The target is a DUF4157 domain-containing protein from Sphingobacteriaceae.

Target sequence: MFKFKGEFEKTAIYETKLFGKGTGLTIPGIGIIVGEEIFSKNKDPWLIKHEYGHILQKAKYGHFKFYTQIAIKSLCSAAKQSIFNHHQHAFHPVEIAANQLAYEYFNQPKDWPVKRFPLSAV

Starting minibinder: SREAEAVRALSAYLRPEARAFLEAMPEGDPPSDDEVYLARKVLFGAEGFSELLSFMAKRNPAFLRELRDFAREYFGADGRLLREFERALNS

The two are predicted to dock like this:
């Protein structure tokens, strides 16, 4: 069901039929999970970098703070977006914080997709 | 995708009261065990979440035990997430 496809920045990457092309999940103790061909065919390198932002969040805030203040809130925000069209998960503060960390970690790429992965609330 | 199909199926099932509850969930406050349980049902469905937990248990059971201990500490001994983590670790 979940197939190992390699590493990105020493983080394991898995692909699954359970996920669509724009969907990712970060599990810090295991790795990053994306849809089929996203990593293995390099179809969405920005999704991979965004998910790596959550790895950086855990490293920065530690185990307990990451789960209580970031991961659970991100999960609930994503669920609200899946049900309610007016909710914009991408602009949730924890998602923006992950994007900011990834943006800085990857040396501020000039082509960072700010519309898809915002760096600020506005 | 499977997430989109799960959302459509769940949305067709949701009563207006359940939808209103999800809309009222606060963005800044820590969610309760019931809220996280509902969110996982929305995002993964029961089958998808069970498959994810089985994958985690096979790949890194020590990490899943860490999540179980966190759930016990944060949500208490009667939490739904704790029970799901324990079931996956014991299967």
């Amino acid at each position: 069901m979940f197939k190992f496809k390699g590493e990105f920045e020493k983080t394991a990457i898995y692909e699954t039929k359970l996920f669509g092309k724009g969907t990712g999940l970060t599990i810090p103790g295991i790795g990053i999970i994306v849809g089929e061909e996203i990593f293995s065919k390099n179809k969405d390198p920005w999704l991979i970098k965004h998910e790596y932002g959550h790895i950086l969040q855990k490293a920065k805030y530690g185990h307990f703070k990451f789960y209580t203040q970031i991961a659970i809130k991100s999960l609930c925000s994503a669920a609200k977006q899946s049900i309610f069209n007016h909710h914009q998960h991408a602009f949730h503060p924890v998602e923006i914080a992950a994007n900011q960390l990834a943006y800085e970690y990857f040396n501020q790429p000039k082509d960072w997709p700010v519309k898809r992965f915002p760096l600020s609330a506005v | 995708s499977r997430e989109a199909e799960a959302v459509r199926a769940l949305s067709a099932y949701l009563r207006p009261e359940a939808r209103a509850f999800l809309e009222a969930m606060p963005e800044g406050d820590p969610p309760s065990d019931d809220e996280v349980y509902l969110a996982r049902k929305v995002l993964f469905g029961a089958e998808g979440f069970s498959e994810l937990l089985s994958f985690m248990a096979k790949r890194n059971p020590a990490f899943l035990r860490e999540l179980r201990d966190f759930a016990r500490e944060y949500f208490g001994a009667d939490g739904r997430l704790l029970r799901e983590f324990e079931r996956a670790l014991n299967s």

All structures and binding effects described here are predicted by computation, not measured in the laboratory.

## Mutant 1: F44L

F44L leaves predicted binding about where it is in the starting design, our first reference. Phe44, on the binder's third helix, lies against target Phe19 and Leu25. The smaller leucine keeps Phe19 but no longer reaches Leu25, and a few contacts elsewhere rearrange. An aromatic ring seems optional here, at least when the replacement is hydrophobic. The reference is unchanged.

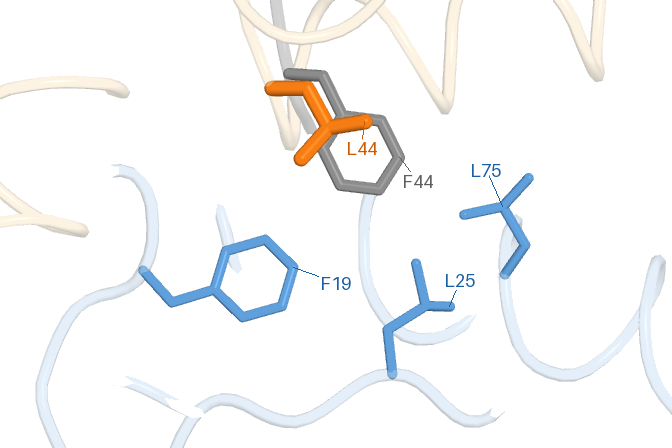
F44L beside target Phe19, Leu25 and Leu75, with the old side chain gray, the new one orange and target residues blue. These views use one predicted model apiece and draw its polar contacts as dashes; the discussion ignores those that don't recur across predictions.

## Mutant 2: L52Y

L52Y is predicted to impair binding. From the binder's fourth helix, Leu52 nestles against target Phe2 and Leu25. The tyrosine mutant cannot be placed on the target with confidence, so its contacts are unknown. A longer, rigid side chain with a polar tip may fit this hydrophobic patch poorly. Leucine stays.

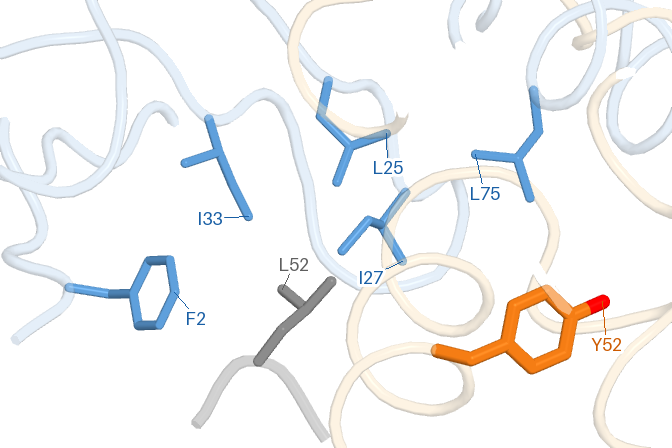
L52Y overlaid on the reference pose, with target Phe2, Leu25, Ile27, Ile33 and Leu75.

## Mutant 3: R59P

R59P scores below the reference. Binder Arg59, late in the fourth helix, hydrogen-bonds to target Tyr14 and rests on Ile30. No reliable pose emerges with proline, which can neither donate that bond nor supply the backbone NH a helix normally uses. Either deficit could be responsible, and the arginine is retained.

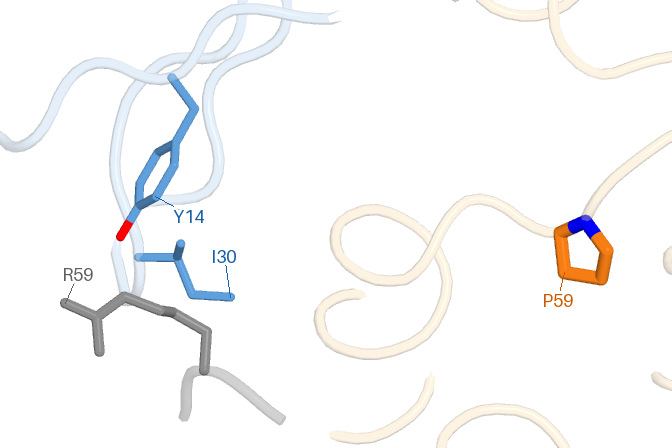
R59P superimposed on the reference pose, near target Tyr14 and Ile30.

## Mutant 4: E66D

With E66D, the prediction is essentially unchanged. Glu66, in the binder's fifth helix, both touches target His63 and hydrogen-bonds to it. Aspartate, shorter by a methylene, still touches the histidine but gives up the bond, while binder Tyr74 slips off target Ile72. The hydrogen bond apparently contributes little. The substitution is not carried forward.

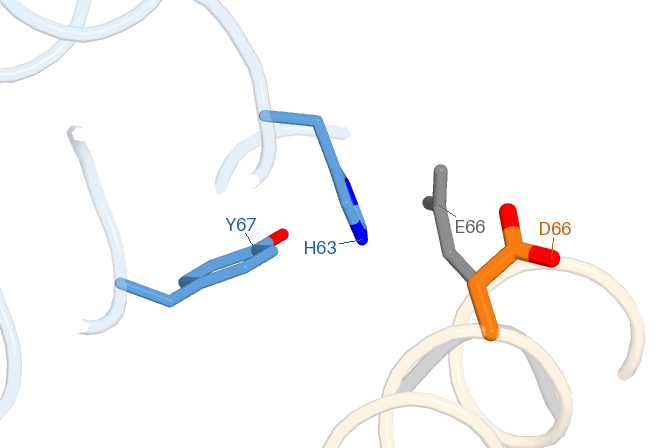
E66D next to target His63 and Tyr67.

## Mutant 5: D33E

D33E scores level with the reference. Neither aspartate nor glutamate at this position in the binder's third helix makes a lasting contact with the target. Keeping the charge and slightly extending the side chain gives the target nothing new to meet, so the reference stands.

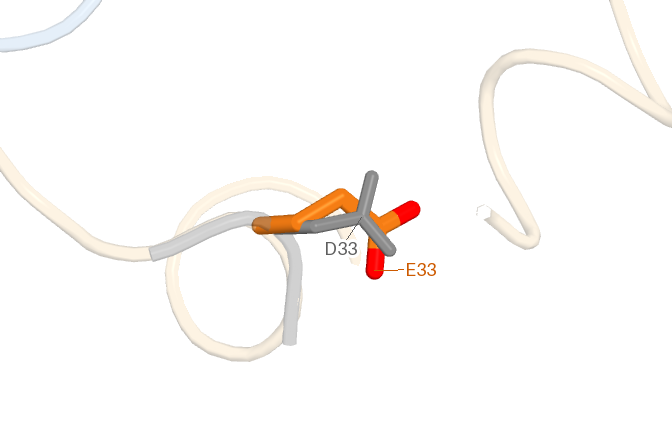
D33E, with no target residue close enough to draw.

## Mutant 6: F70R

F70R comes out roughly even in the prediction. Phe70, in the binder's fifth helix, spreads across target Phe64, Tyr67, Thr68 and Ile72, whereas arginine only grazes Thr68. Binder Val42 also loses target Ala79, and binder Phe75 loses Ile72. The contacts do not explain why this costs so little, but the result suggests the ring is less valuable than it looks. Arginine is not adopted.

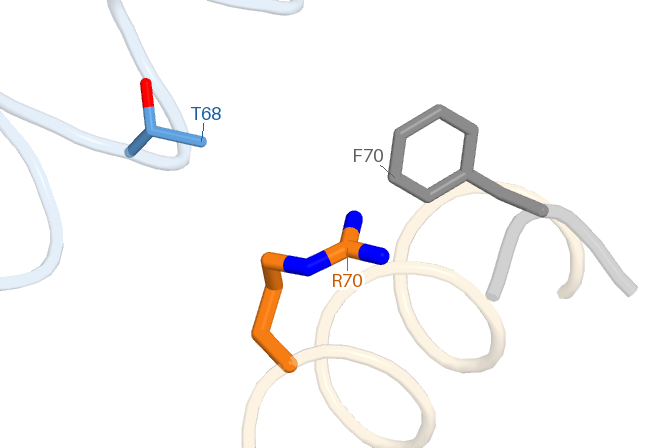
F70R near target Thr68, with the old binder laid onto the new pose.

## Mutant 7: L43Q

L43Q has no appreciable effect on predicted binding. Leu43, in the binder's third helix, sits on target Leu75, Ala78 and Ala79. Glutamine finds no stable contact there, as one might expect of a polar amide facing a nonpolar surface. The pose shifts, and binder Pro31, Ala39 and Val42 part from target Ile72, Cys76 and Ala79, respectively. Leucine may help set the binder's orientation, although these losses leave the even outcome unexplained. We keep Leu43.

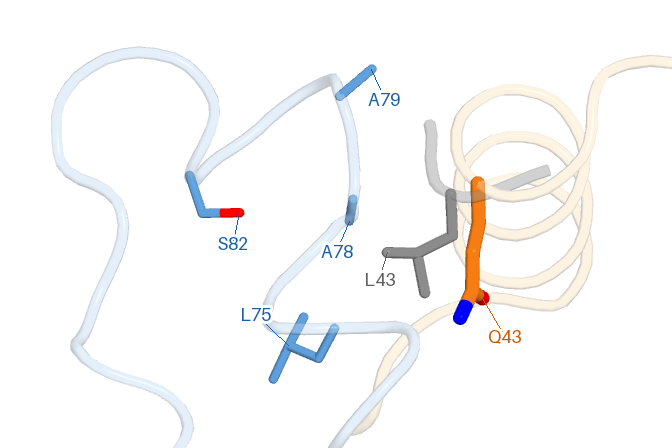
L43Q among target Leu75, Ala78, Ala79 and Ser82.

## Mutant 8: F55V

F55V is expected to reduce affinity. The ring of Phe55 projects from the binder's fourth helix onto target Phe2, Tyr14 and Ile30; with valine, the pose becomes uncertain. Valine is probably too short to span this aromatic and aliphatic cluster, and its beta-branching is also less suited to a helix. Phenylalanine remains.

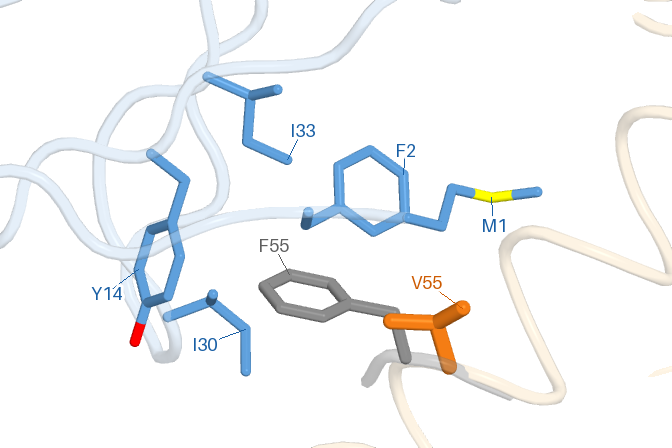
F55V with target Met1, Phe2, Tyr14, Ile30 and Ile33.

## Mutant 9: D29E

The prediction hardly moves with D29E. Binder Asp29 lies in the loop before the third helix and has no persistent partner on the target, nor does glutamate acquire one. As at binder position 33, exchanging one acid for the other away from the contacts seems immaterial. The reference stays the same.

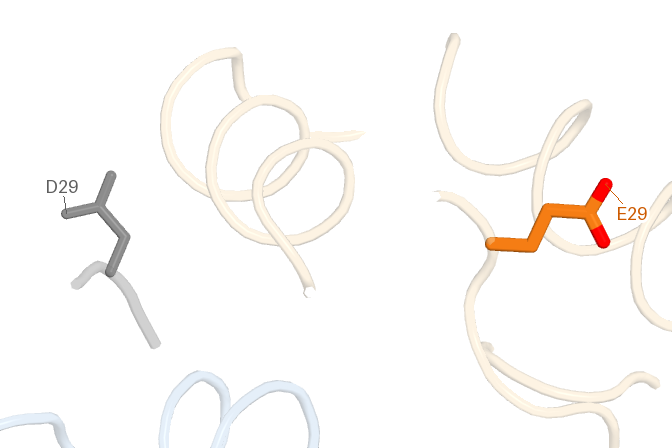
D29E, with the old binder laid onto the new pose and no target residue within drawing range.

## Mutant 10: E66K

E66K is predicted to improve binding. Like the earlier aspartate, lysine at this fifth-helix position on the binder stays against target His63 without the hydrogen bond that glutamate makes. No new contact accounts for the gain. Since the two acids behave alike, the reversal of charge may be what matters, or lysine may suit the binder's own helix. This mutant becomes the reference.

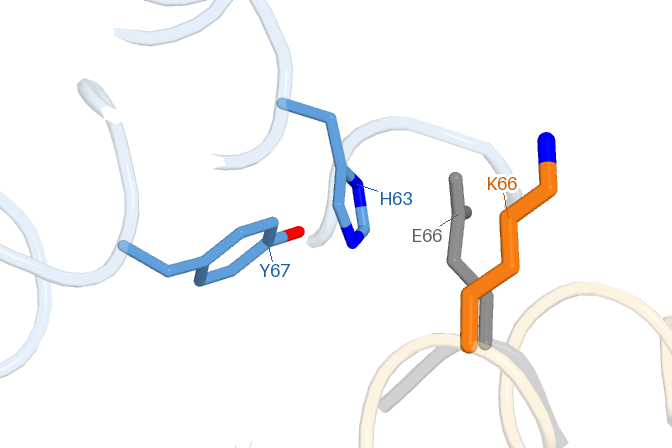
E66K alongside target His63 and Tyr67.

## Mutant 11: E3K

E3K comes out behind the new reference in the prediction. Glu3, in the binder's first helix, holds no steady target contact in that reference, yet the lysine mutant has no dependable pose. Target Lys80 is nearby, so repulsion between like charges is a plausible cause. An acid also generally stabilizes the start of a helix better than a base does. Glu3 is kept.

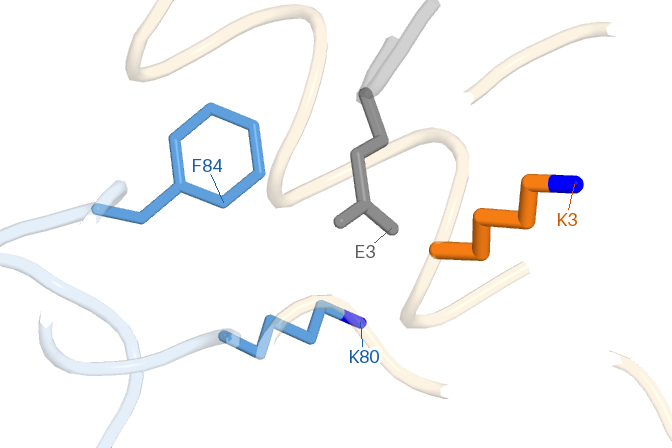
E3K overlaid on the reference pose, near target Lys80 and Phe84.

## Mutant 12: F63W

F63W scores far below the reference. Binder Phe63, in the fifth helix, fits against target Ile27, Pro28, Gly29 and Tyr67. The tryptophan mutant yields no trustworthy pose to inspect. The likeliest reading is steric: the phenyl ring already lies close to the target's backbone at Gly29, leaving little room for an indole. The substitution is dropped.

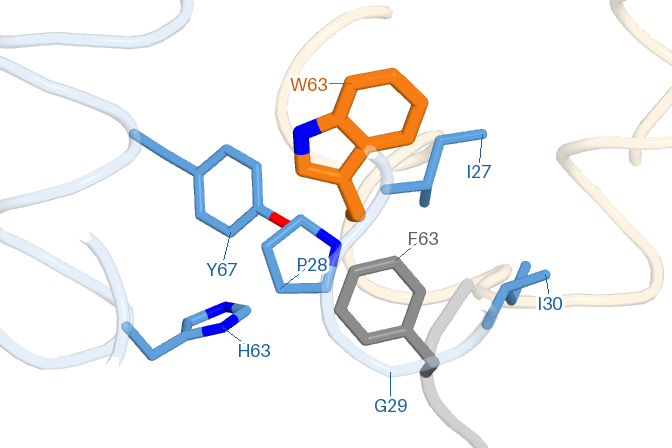
F63W superimposed on the reference pose, with target Ile27, Pro28, Gly29, Ile30, His63 and Tyr67.

## Mutant 13: R40F

R40F is expected to enhance affinity. Arg40, on the binder's third helix, does not consistently engage the target, but phenylalanine settles onto target Leu75. Binder Ala39 now reaches that leucine too, and binder Val36 picks up target Ile72. Replacing a charged side chain with a nonpolar ring appears to extend the hydrophobic face that this helix presents. The reference now carries E66K/R40F.

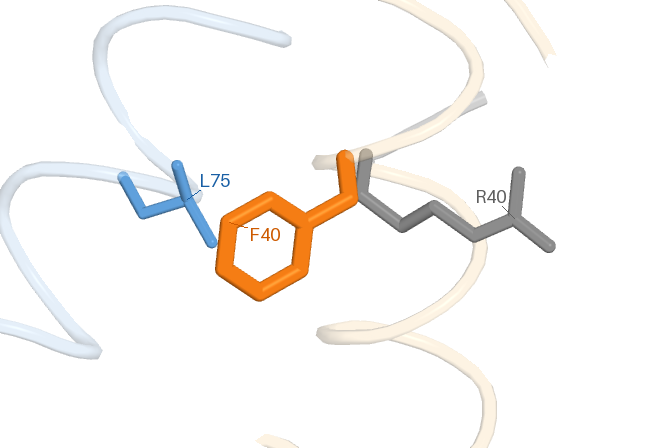
R40F beside target Leu75.

## Mutant 14: F70L

F70L comes out ahead in the prediction. Leucine in the binder's fifth helix preserves the ring's contacts with target Phe64, Tyr67 and Thr68, but not Ile72. Binder Tyr74 and Phe75 also leave Ile72, and binder Leu52 leaves target Leu25. In return, binder Pro31 meets target Lys73 and binder Phe63 meets target Ile30.

Arginine at this position, tried on an earlier reference, shed most of the packing and merely broke even. Perhaps removing the bulky ring lets the binder seat more comfortably, with leucine alone retaining the useful hydrophobic contact. F70L joins the reference.

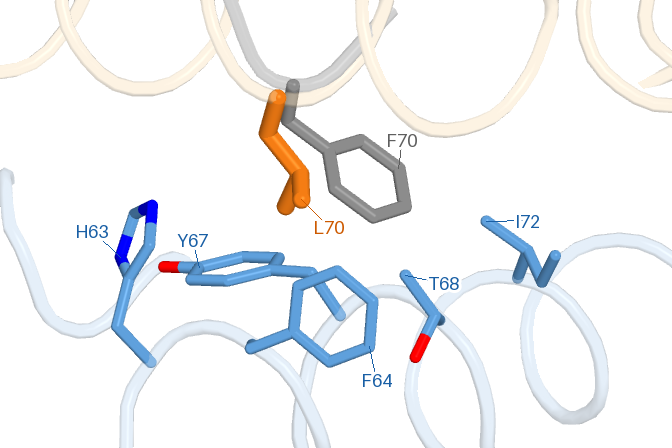
F70L with target His63, Phe64, Tyr67, Thr68 and Ile72.

## Mutant 15: F21V

F21V is predicted to weaken binding. In the current reference, Phe21 reaches from the binder's second helix to target Cys76, Ala79 and Ile83. Valine maintains none of this. Binder Ala18 and Leu22 also lose target Ile83, and Leu22 loses Phe84, suggesting that the large ring holds its whole helix against the target. Phe21 stays.

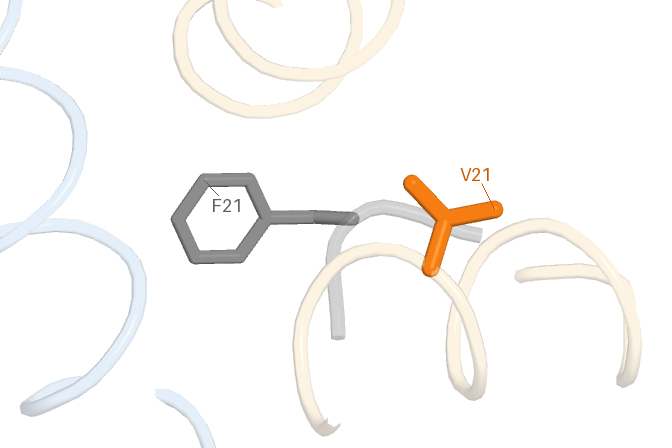
F21V, with the old binder laid onto the new pose and no target residue near enough to show.

## Mutant 16: G48P

G48P falls far behind in the prediction. Gly48, early in the binder's fourth helix, only brushes target Leu18. Proline makes fuller contact with it, and binder Phe75 regains target Ile72. However, binder Pro31, Phe44 and Glu51 separate from target Lys73, Leu25 and Met1, respectively. Proline's rigid backbone may distort the junction between the third and fourth helices, outweighing the extra packing. Glycine is retained.

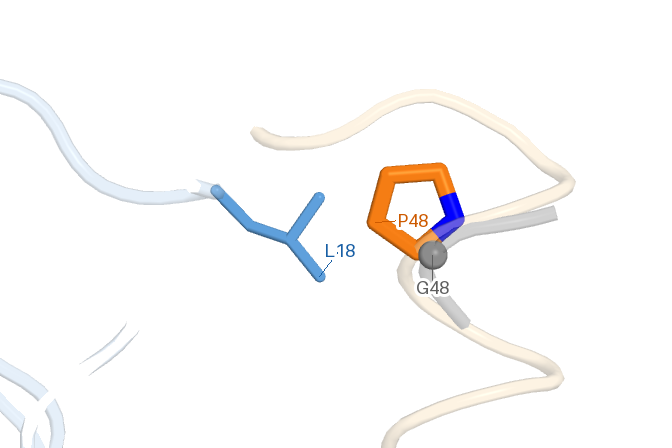
G48P next to target Leu18.

## Mutant 17: P26R

P26R scores above the reference. Binder position 26 is in the loop after the second helix, and neither proline nor arginine makes a sustained target contact, so the contacts offer no explanation. A change in loop flexibility or overall charge is possible. The substitution is carried forward.

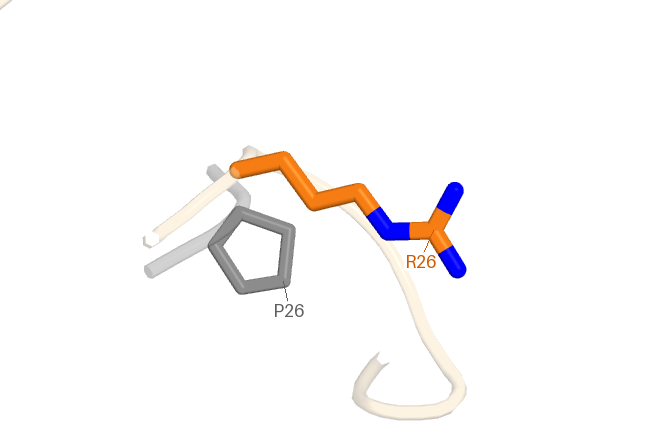
P26R, with no target residue close enough to include.

## What the target wants

The best design carries P26R/R40F/E66K/F70L. It scores far above the starting design, and its interface is predicted with confidence.

Final sequence: SREAEAVRALSAYLRPEARAFLEAMREGDPPSDDEVYLAFKVLFGAEGFSELLSFMAKRNPAFLRKLRDLAREYFGADGRLLREFERALNS

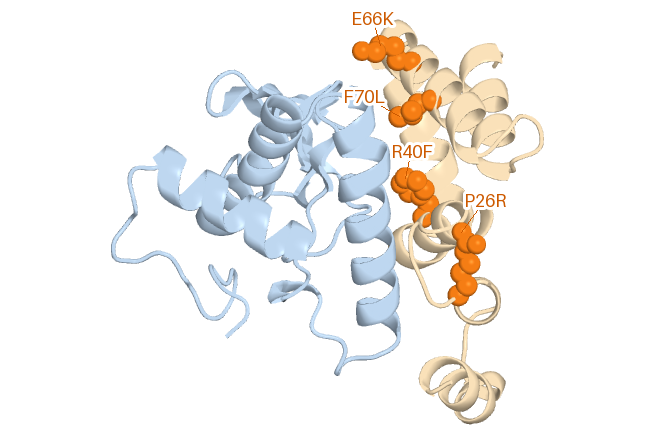
The final complex, with the target pale blue, the binder pale orange and the side chains that differ from the start as orange spheres.

The predictions favor a broad hydrophobic interface with carefully sized side chains. Around target Phe2, Tyr14, Leu25 and Ile30, they favor leucine at binder position 52, phenylalanine at 55 and a hydrogen-bonding arginine at 59. Binder position 63, between target Gly29 and Tyr67, prefers phenylalanine to tryptophan, while position 70 does best with leucine against target Phe64, Tyr67 and Thr68. Along the target's surface from Ile72 to Phe84, phenylalanines at binder positions 21 and 40 are favored, supported by smaller nonpolar residues such as Val42 and Leu43. Binder position 44 accepts phenylalanine or leucine.

Charge preferences depend on the site. Lysine at binder position 66 and arginine at 26 are favored for reasons the contacts leave open, whereas position 3 does better as glutamate, which forms a salt bridge with target Lys80 in the final model. The predictions argue against enlarging binder residues 52 or 63, shrinking 21 or 55 to valine, making 3 a lysine, or placing proline at 48 or 59.